The target is a bacterial hydrogenase maturation protease: MMTSSPIGILGVGNLLLSDEGFGVHFIRYLNRRYTLPDQVAILDGGTSGIMLAPFIEDVRLLYVIDTVAVDAEPGSIHCFSEDDVRAGNIQARMSPHQVGLLEILDICRLRDKAPERVRMITVVPADLSTGIDLSARLRPKLAEVMATLTDLLAGENVFPQVKETVSRA

The starting binder is this nanobody, numbered sequentially along its chain: EVQLVESGGGLVQPGRSLTLSCAASGFLFRLKRMGWYRQAPGKQRELVAAIVLDDTQYADSVKGRFTISRDNAKNSIYLQMNSLRPEDTALYYCARSQVINSLDFDVWGQGTQVTVSS

Folding the sequences together gives this model.
Amino acid sequence: MMTSSPIGILGVGNLLLSDEGFGVHFIRYLNRRYTLPDQVAILDGGTSGIMLAPFIEDVRLLYVIDTVAVDAEPGSIHCFSEDDVRAGNIQARMSPHQVGLLEILDICRLRDKAPERVRMITVVPADLSTGIDLSARLRPKLAEVMATLTDLLAGENVFPQVKETVSRA
Amino acid sequence: EVQLVESGGGLVQPGRSLTLSCAASGFLFRLKRMGWYRQAPGKQRELVAAIVLDDTQYADSVKGRFTISRDNAKNSIYLQMNSLRPEDTALYYCARSQVINSLDFDVWGQGTQVTVSS
């Protein structure tokens, strides 16, 4: 088999602040329900700061799942390119995770190892209080973000497969 | 298609050593978490060791006796088992997780039997 273009899926967030953990909840949702083709690498960014640069440097296309603070309906889904994230109006509303990600991407570009494209798939939070669960408003958005990611992956001829209900022994 | 094939099991005497091998397919092998699990008769499957990049994890019962290693050029992981005991007798499975920092493994091999007895 010839080498396929590596694709990264990264979920970021803080699980202790309810909806701010959305990206991490999404990685867990994805892993429970889907098997991705082998060219896809997946990282839970809630616990893995040290692994972030090696992960990013090994992929050509990076999808980042996070929340966003834009003036829109809670639960609405917004996709951004890397250039959109660097624009002033979006940059002023970025989470600390997104600021750190841009810094790492800058270092990777200096090393000529940055992904060719970065896309953010974000959701507007409804509840940022202390808590380990997604709000009732955001819980159904896991499936909607999965559908958005699936459409983007289809454009790259990558197709997640729904996991069977076969028990893991 | 991802396939995990274990080898190296067998019958050994207590106190001896054995090396298990697991060959895997995939061009992103270095970015997958790999692990060894074992299941003794009548017991639940348990984690023995796991590796991603240079980060390793071991069950308490095997620390200091077992070593997991990885050869990315061969797409293989190994389990060096020293000072084997009868309670190490089990079917040993190789496993892979698609999330590189998760122990939620989703691809499993068929297993290789290790029997430690006099």
């Amino acid at each position: 088999m010839m080498t396929s273009s590596p694709i990264g899926i990264l979920g970021v967030g803080n699980l202790l602040l309810s909806d701010e953990g959305f990206g991490v909840h999404f990685i867990r949702y994805l892993n429970r329900r889907y098997t991705l083709p082998d060219q896809v690498a997946i990282l839970d960014g809630g616990t893995s700061g040290i692994m972030l640069a090696p992960f990013i440097e090994d992929v050509r296309l990076l999808y980042v799942i996070d929340t966003v603070a834009v003036d829109a309906e809670p639960g609405s889904i917004h996709c951004f390119s890397e250039d959109d994230v660097r624009a002033g109006n979006i940059q002023a509303r970025m989470s600390p995770h997104q600021v750190g990600l841009l810094e790492i991407l800058d270092i990777c570009r200096l090393r000529d190892k940055a992904p060719e494209r970065v896309r953010m798939i974000t959701v507007v939070p409804a509840d940022l209080s202390t808590g380990i669960d997604l709000s009732a408003r955001l819980r159904p958005k896991l499936a909607e973000v999965m559908a958005t990611l699936t459409d983007l992956l289809a454009g790259e001829n990558v197709f997640p497969q729904v996991k069977e209900t076969v028990s893991r022994a | 298609e991802v396939q995990l094939v274990e080898s190296g099991g067998g019958l050994v005497q207590p106190g001896r050593s054995l090396t298990l091998s697991c060959a895997a397919s995939g061009f992103l092998f270095r970015l997958k978490r790999m692990g060894w699990y074992r299941q003794a008769p009548g017991k639940q499957r348990e984690l023995v060791a796991a590796i991603v990049l240079d980060d390793t994890q071991y069950a308490d019962s095997v620390k200091g006796r077992f070593t997991i290693s990885r050869d990315n050029a061969k797409n293989s992981i190994y389990l060096q088992m020293n000072s084997l005991r009868p309670e190490d007798t089990a079917l040993y499975y190789c496993a892979r997780s698609q999330v590189i920092n998760s122990l939620d493994f989703d691809v499993w091999g068929q297993g290789t039997q290790v029997t430690v007895s006099s």

All structures and binding outcomes here are computational predictions, and none has been measured.

The first design makes the change Q98S in the binder's CDR3 and comes out far behind the starting nanobody, our baseline, in the prediction. Q98 hydrogen-bonds to target N31 and to the backbone of target Y34 and L36, while resting against target I42. Serine is polar too, but probably much too short to span those partners. The variant has no reliable pose, so that reading rests on the glutamine's contacts alone.

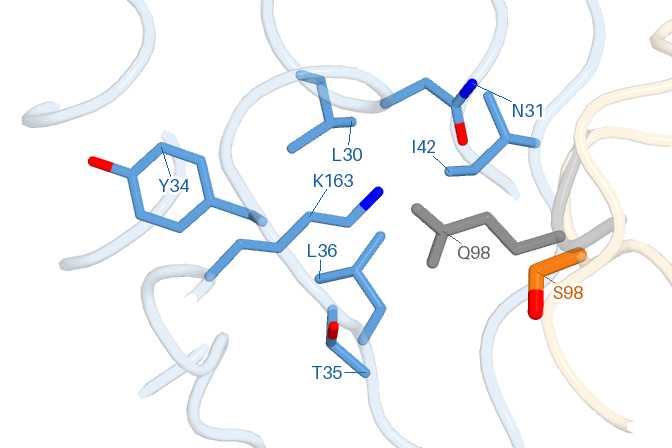
Q98S, with the old side chain in gray, the new one in orange and target residues, including N31, Y34, L36 and I42, in blue. Here and below, any dashes link polar atoms that lie close in one sampled model; the text goes by what most predictions agree on, which may be fewer bonds.

L28A, in CDR1, is predicted to be neutral. The leucine lies against target Q39, whereas the alanine touches target P6. Elsewhere, binder L53 picks up target M51 and P54, and binder N101 also reaches M51. Either these contacts offset the smaller side chain or the leucine contributes little to begin with. The baseline keeps L28.

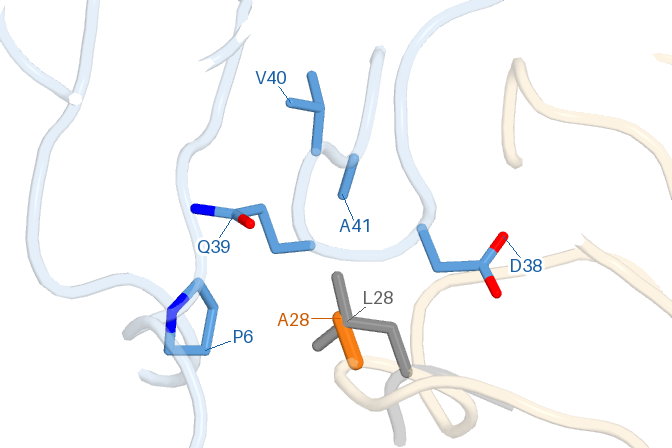
L28A beside target P6, D38 and Q39.

Q98T is predicted to weaken binding greatly. Threonine offers a hydroxyl and a methyl close to the main chain, where glutamine carries an amide at the end of a flexible arm. It presumably cannot reproduce the bonds to target N31, Y34 and L36, and no convincing complex emerges.

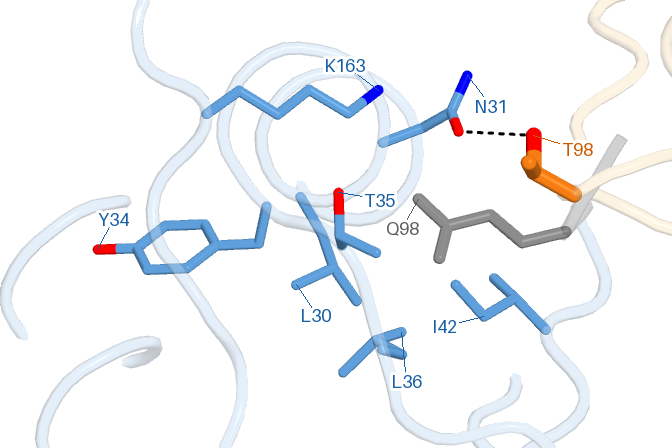
Q98T with target N31, Y34, L36 and I42.

Changing binder D55 in CDR2 to phenylalanine, D55F, comes out ahead in the prediction. The aspartate only grazes target M51, while the new ring packs against both I50 and M51 of the target. A carboxylate has little to offer two nonpolar side chains, so the gain plausibly comes from covering them with a hydrophobic surface. This design becomes the baseline.

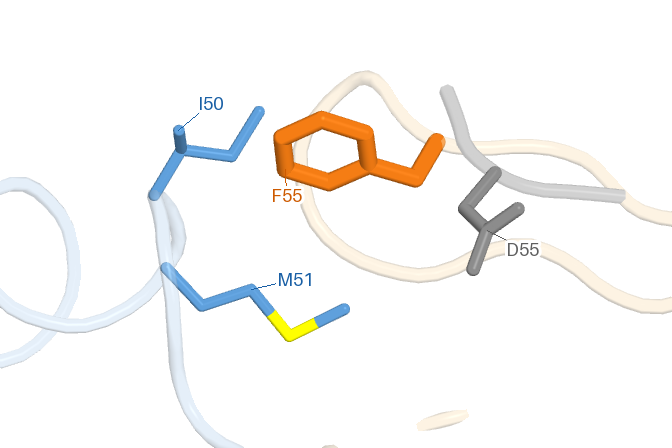
D55F next to target I50 and M51.

On that background, Q98N is predicted to be strongly deleterious. In the new baseline Q98 keeps its bonds to target N31, Y34 and L36 and also makes a backbone-to-backbone hydrogen bond with target I42. Asparagine preserves the amide and removes just one methylene, yet the binder can no longer be placed with confidence. That suggests the amide has to be delivered at the proper distance.

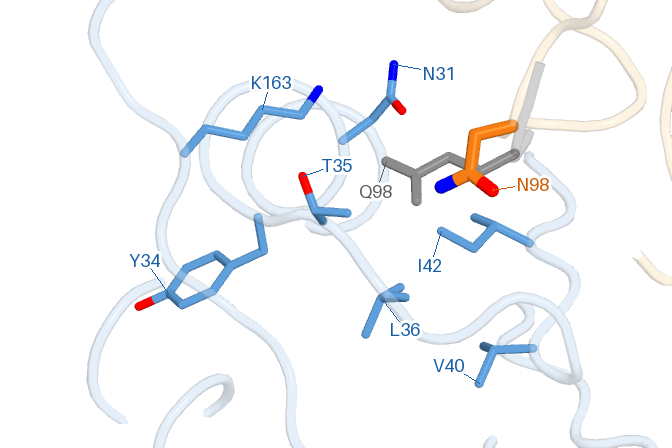
Q98N amid target N31, Y34, L36, V40 and I42.

The CDR1 change L31T falls far behind the baseline in the prediction. Binder L31 sits against target A41 and D58. Threonine is shorter, more polar and branched at the beta carbon, and it probably leaves that space poorly filled, although its pose is too uncertain to check.

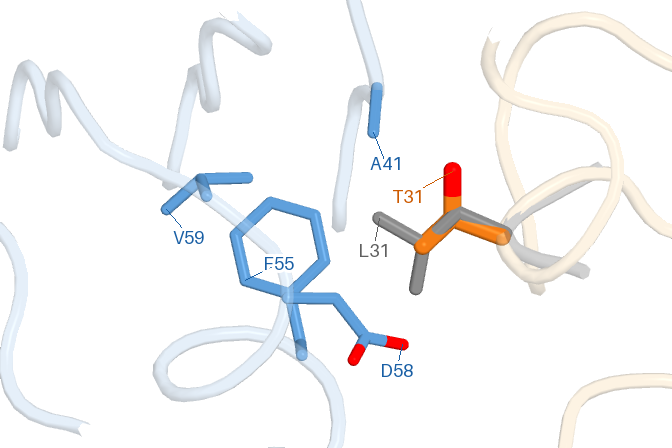
L31T with target A41, F55, D58 and V59.

With V99Y in CDR3, predicted binding is much weaker. The valine nestles against target I27, N31 and I42, where a helix and a strand lie together. There is no trustworthy pose for the tyrosine, but a large ring in a space suited to valine could well push the loop away from the target.

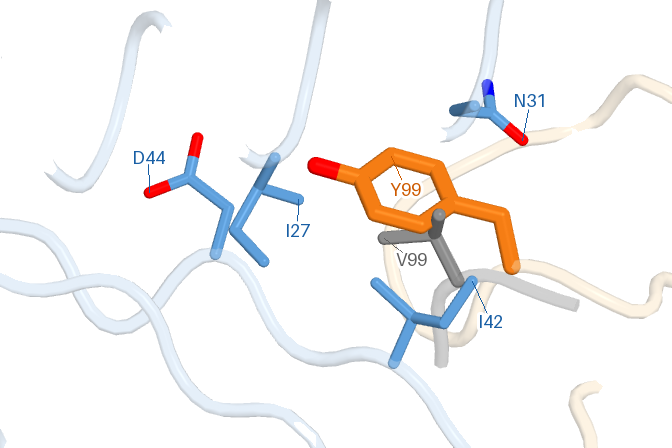
V99Y near target I27, N31, I42 and D44.

L28V leaves the prediction about level with the baseline. Here the leucine contacts target P6 and Q39. Valine keeps Q39, gives up P6 and forms a main-chain hydrogen bond with the backbone of target D38. Taken with the alanine result, this suggests that position 28 is relaxed about the size of its aliphatic side chain. The change is not carried forward.

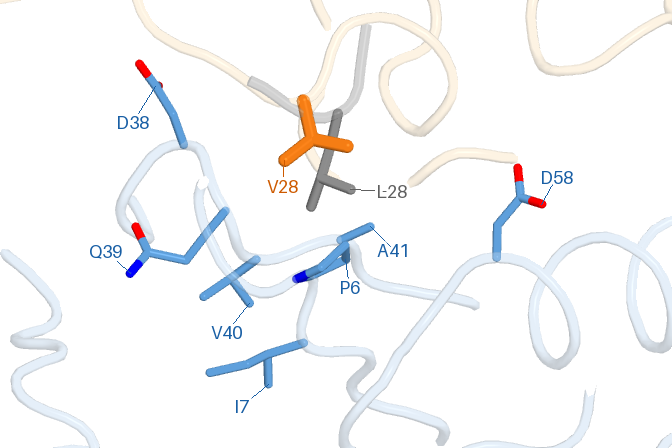
L28V alongside target P6, D38, Q39 and V40.

In CDR2, V52H is predicted to weaken binding substantially. The valine packs against target M51, but the histidine finds no lasting partner. Other contacts go too: binder F55 leaves target I50, binder Q98 loses its backbone bond to target I42, and binder N101 loses its bond to target T47. A bulkier, more polar residue here seems to disturb the seating of both CDR2 and CDR3.

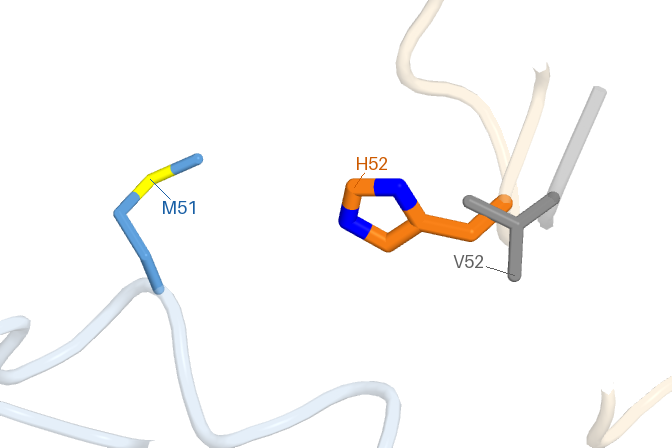
V52H and target M51.

The design carrying Q98I also lands far behind in the prediction, and it lacks a dependable pose. Isoleucine might in principle keep the packing against target I42, but its side chain cannot hydrogen-bond to target N31 or to the backbone of Y34 and L36. Hydrophobic bulk is apparently no substitute for that polar network.

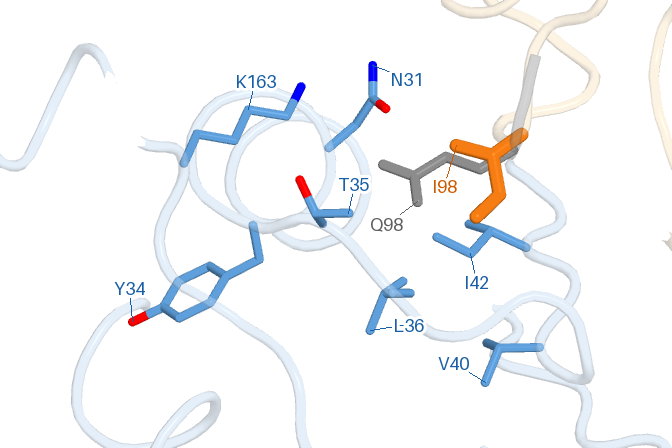
Q98I among target N31, Y34, L36 and I42.

N101H, further along CDR3, is predicted to be highly deleterious. The asparagine lies against target L43 and D44, and hydrogen-bonds to the D44 backbone and to target T47. Histidine can also donate and accept hydrogen bonds, but its ring is larger and presents them differently, which may be why no well-defined complex is found.

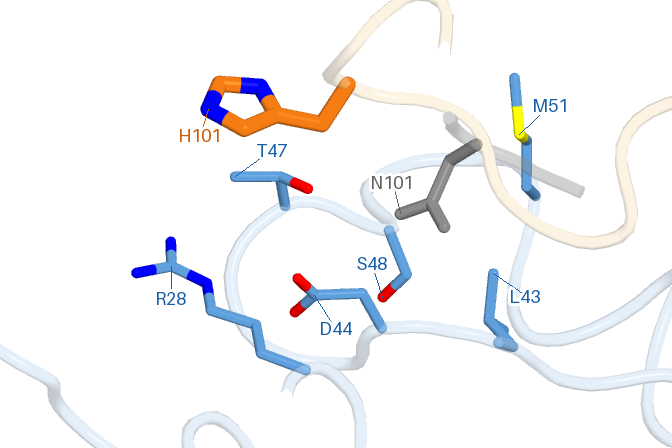
N101H laid onto the earlier design's pose, with target L43, D44, T47 and M51.

N101D likewise brings a large loss in predicted binding, with no secure placement of the binder. Aspartate is almost the same shape as asparagine, so size is an unlikely cause. It lacks the side-chain donor and would put a negative charge beside target D44. Together, the two changes at 101 point to a need for a compact, neutral amide.

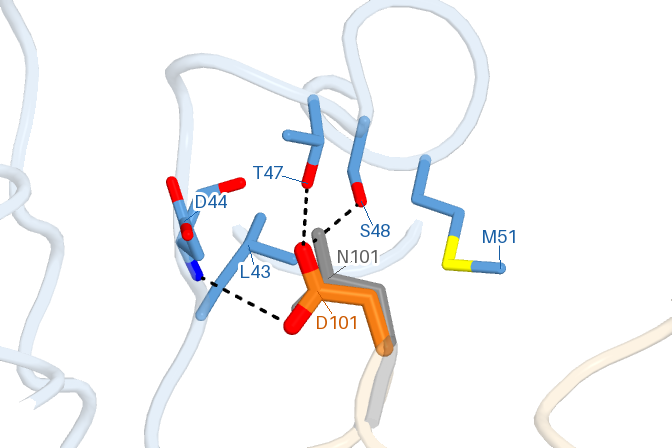
N101D with target L43, D44, T47 and S48.

V99F comes out far behind in the prediction. As with tyrosine, the valine's fit against target I27, N31 and I42 gives way to an uncertain pose. Since phenylalanine has no hydroxyl, the likelier problem in both designs is the bulk of the ring.

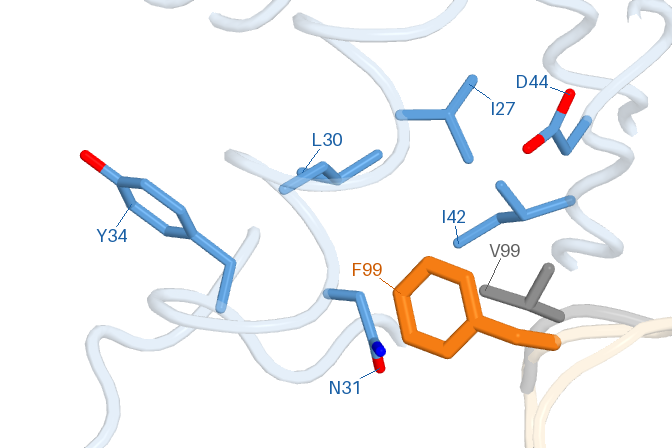
V99F beside target I27, L30, N31 and I42.

A proline in CDR2, V52P, is predicted to weaken binding sharply. It removes the valine that touches target M51, and the resulting complex is too doubtful to read contacts from. Proline lacks a backbone NH and restricts the main chain, so it may distort the loop. With histidine also faring badly, the valine's particular shape appears to matter.

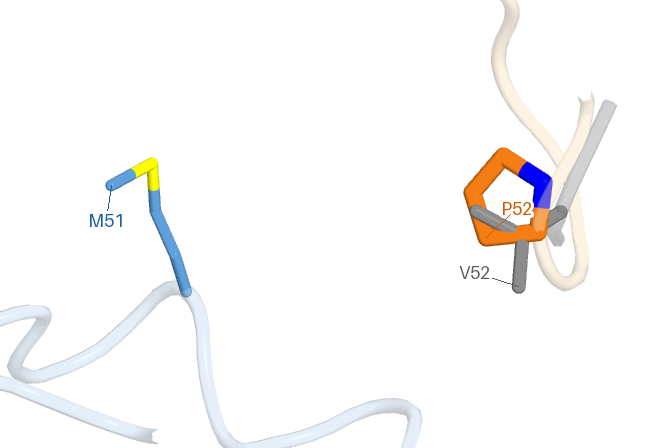
V52P shown with target M51.

The binder change F55P is also strongly deleterious in the prediction. The ring's packing against target I50 and M51 disappears, and proline makes no consistent contact in its place. Binder V52 comes off target M51, binder K32 stops packing against target D38, and binder Q98 loses its backbone bond to target I42. Loss of the ring and a distorted loop could both contribute, and this design cannot separate them.

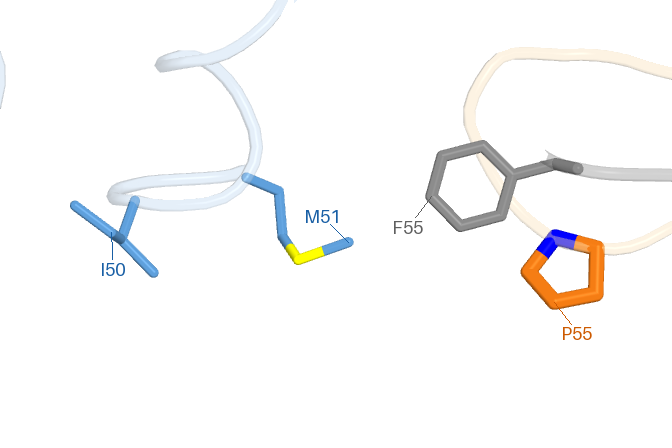
Binder F55P with target I50 and M51.

I100M, in CDR3, is predicted to strengthen binding. The isoleucine pairs its backbone with that of target I42 and packs against target L43 and F55. Methionine keeps all of this and also reaches target M51, probably because its unbranched chain is longer and more flexible. Binder K32 loses its packing against target D38 and its bond to the target V40 backbone, but the added hydrophobic contact seems to outweigh that. I100M joins D55F in the baseline.

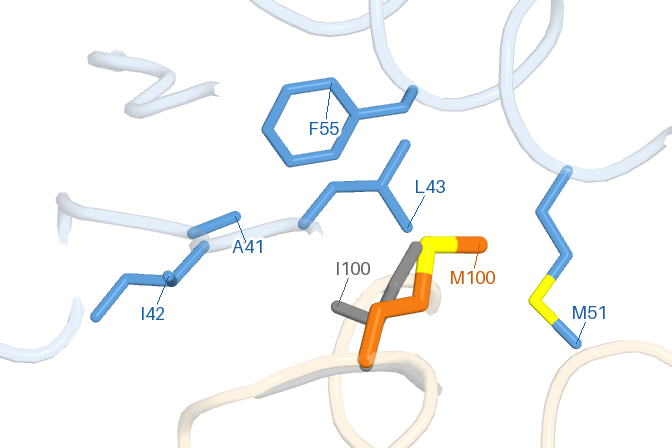
I100M with target I42, L43, M51 and F55.

The CDR1 change F27V comes out ahead of that baseline in the prediction and is kept. At this stage the phenylalanine contacts only target Q39. Valine packs against both D38 and Q39 of the target and makes a backbone hydrogen bond to D38. F27 has similar D38 contacts in the starting design, so this is a recovery, perhaps because the smaller side chain lets the loop settle closer.

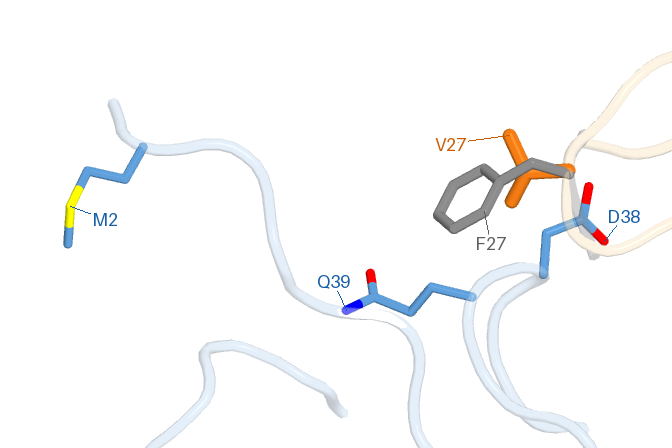
F27V near target M2, D38 and Q39.

The best design overall combines F27V, D55F and I100M. It comes out far ahead of the starting nanobody in the prediction, with a confidently modelled interface, and its sequence is: EVQLVESGGGLVQPGRSLTLSCAASGVLFRLKRMGWYRQAPGKQRELVAAIVLDFTQYADSVKGRFTISRDNAKNSIYLQMNSLRPEDTALYYCARSQVMNSLDFDVWGQGTQVTVSS

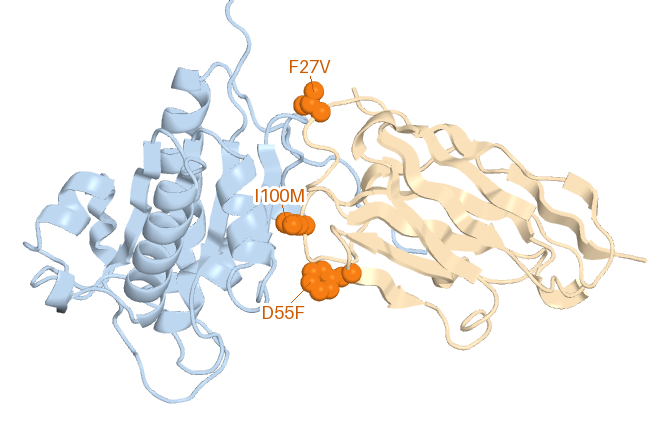
The whole final complex, with the target in pale blue, the binder in pale orange and the side chains changed by F27V, D55F and I100M as orange spheres.

What the predictions favor against this target is, first, a closely fitted CDR3 running along the target strand around I42, with the backbones of binder residues 98 and 100 bonded to it. Position 98 wants glutamine, which reaches target N31 and the backbone of Y34 and L36. Position 99 wants a small hydrophobic residue such as valine, and 101 wants asparagine, a neutral partner for target T47 and the D44 backbone.

Second, they favor hydrophobic cover for the target surface formed by L43, I50, M51, P54 and F55. Methionine at binder position 100 and phenylalanine at binder position 55 supply it, alongside binder V52 and L53. In CDR1, leucine at 31 suits target A41, F55 and D58, valine at 27 suits target D38 and Q39, and position 28 accepts leucine, valine or alanine. Binder R30 forms a salt bridge with target D58, and binder K32 bonds to the target D38 backbone, though no change tests either.

The changes to avoid, on these predictions, are shorter or nonpolar side chains at 98, aromatic rings at 99, histidine or aspartate at 101, threonine at 31, histidine at 52, and proline at either 52 or 55.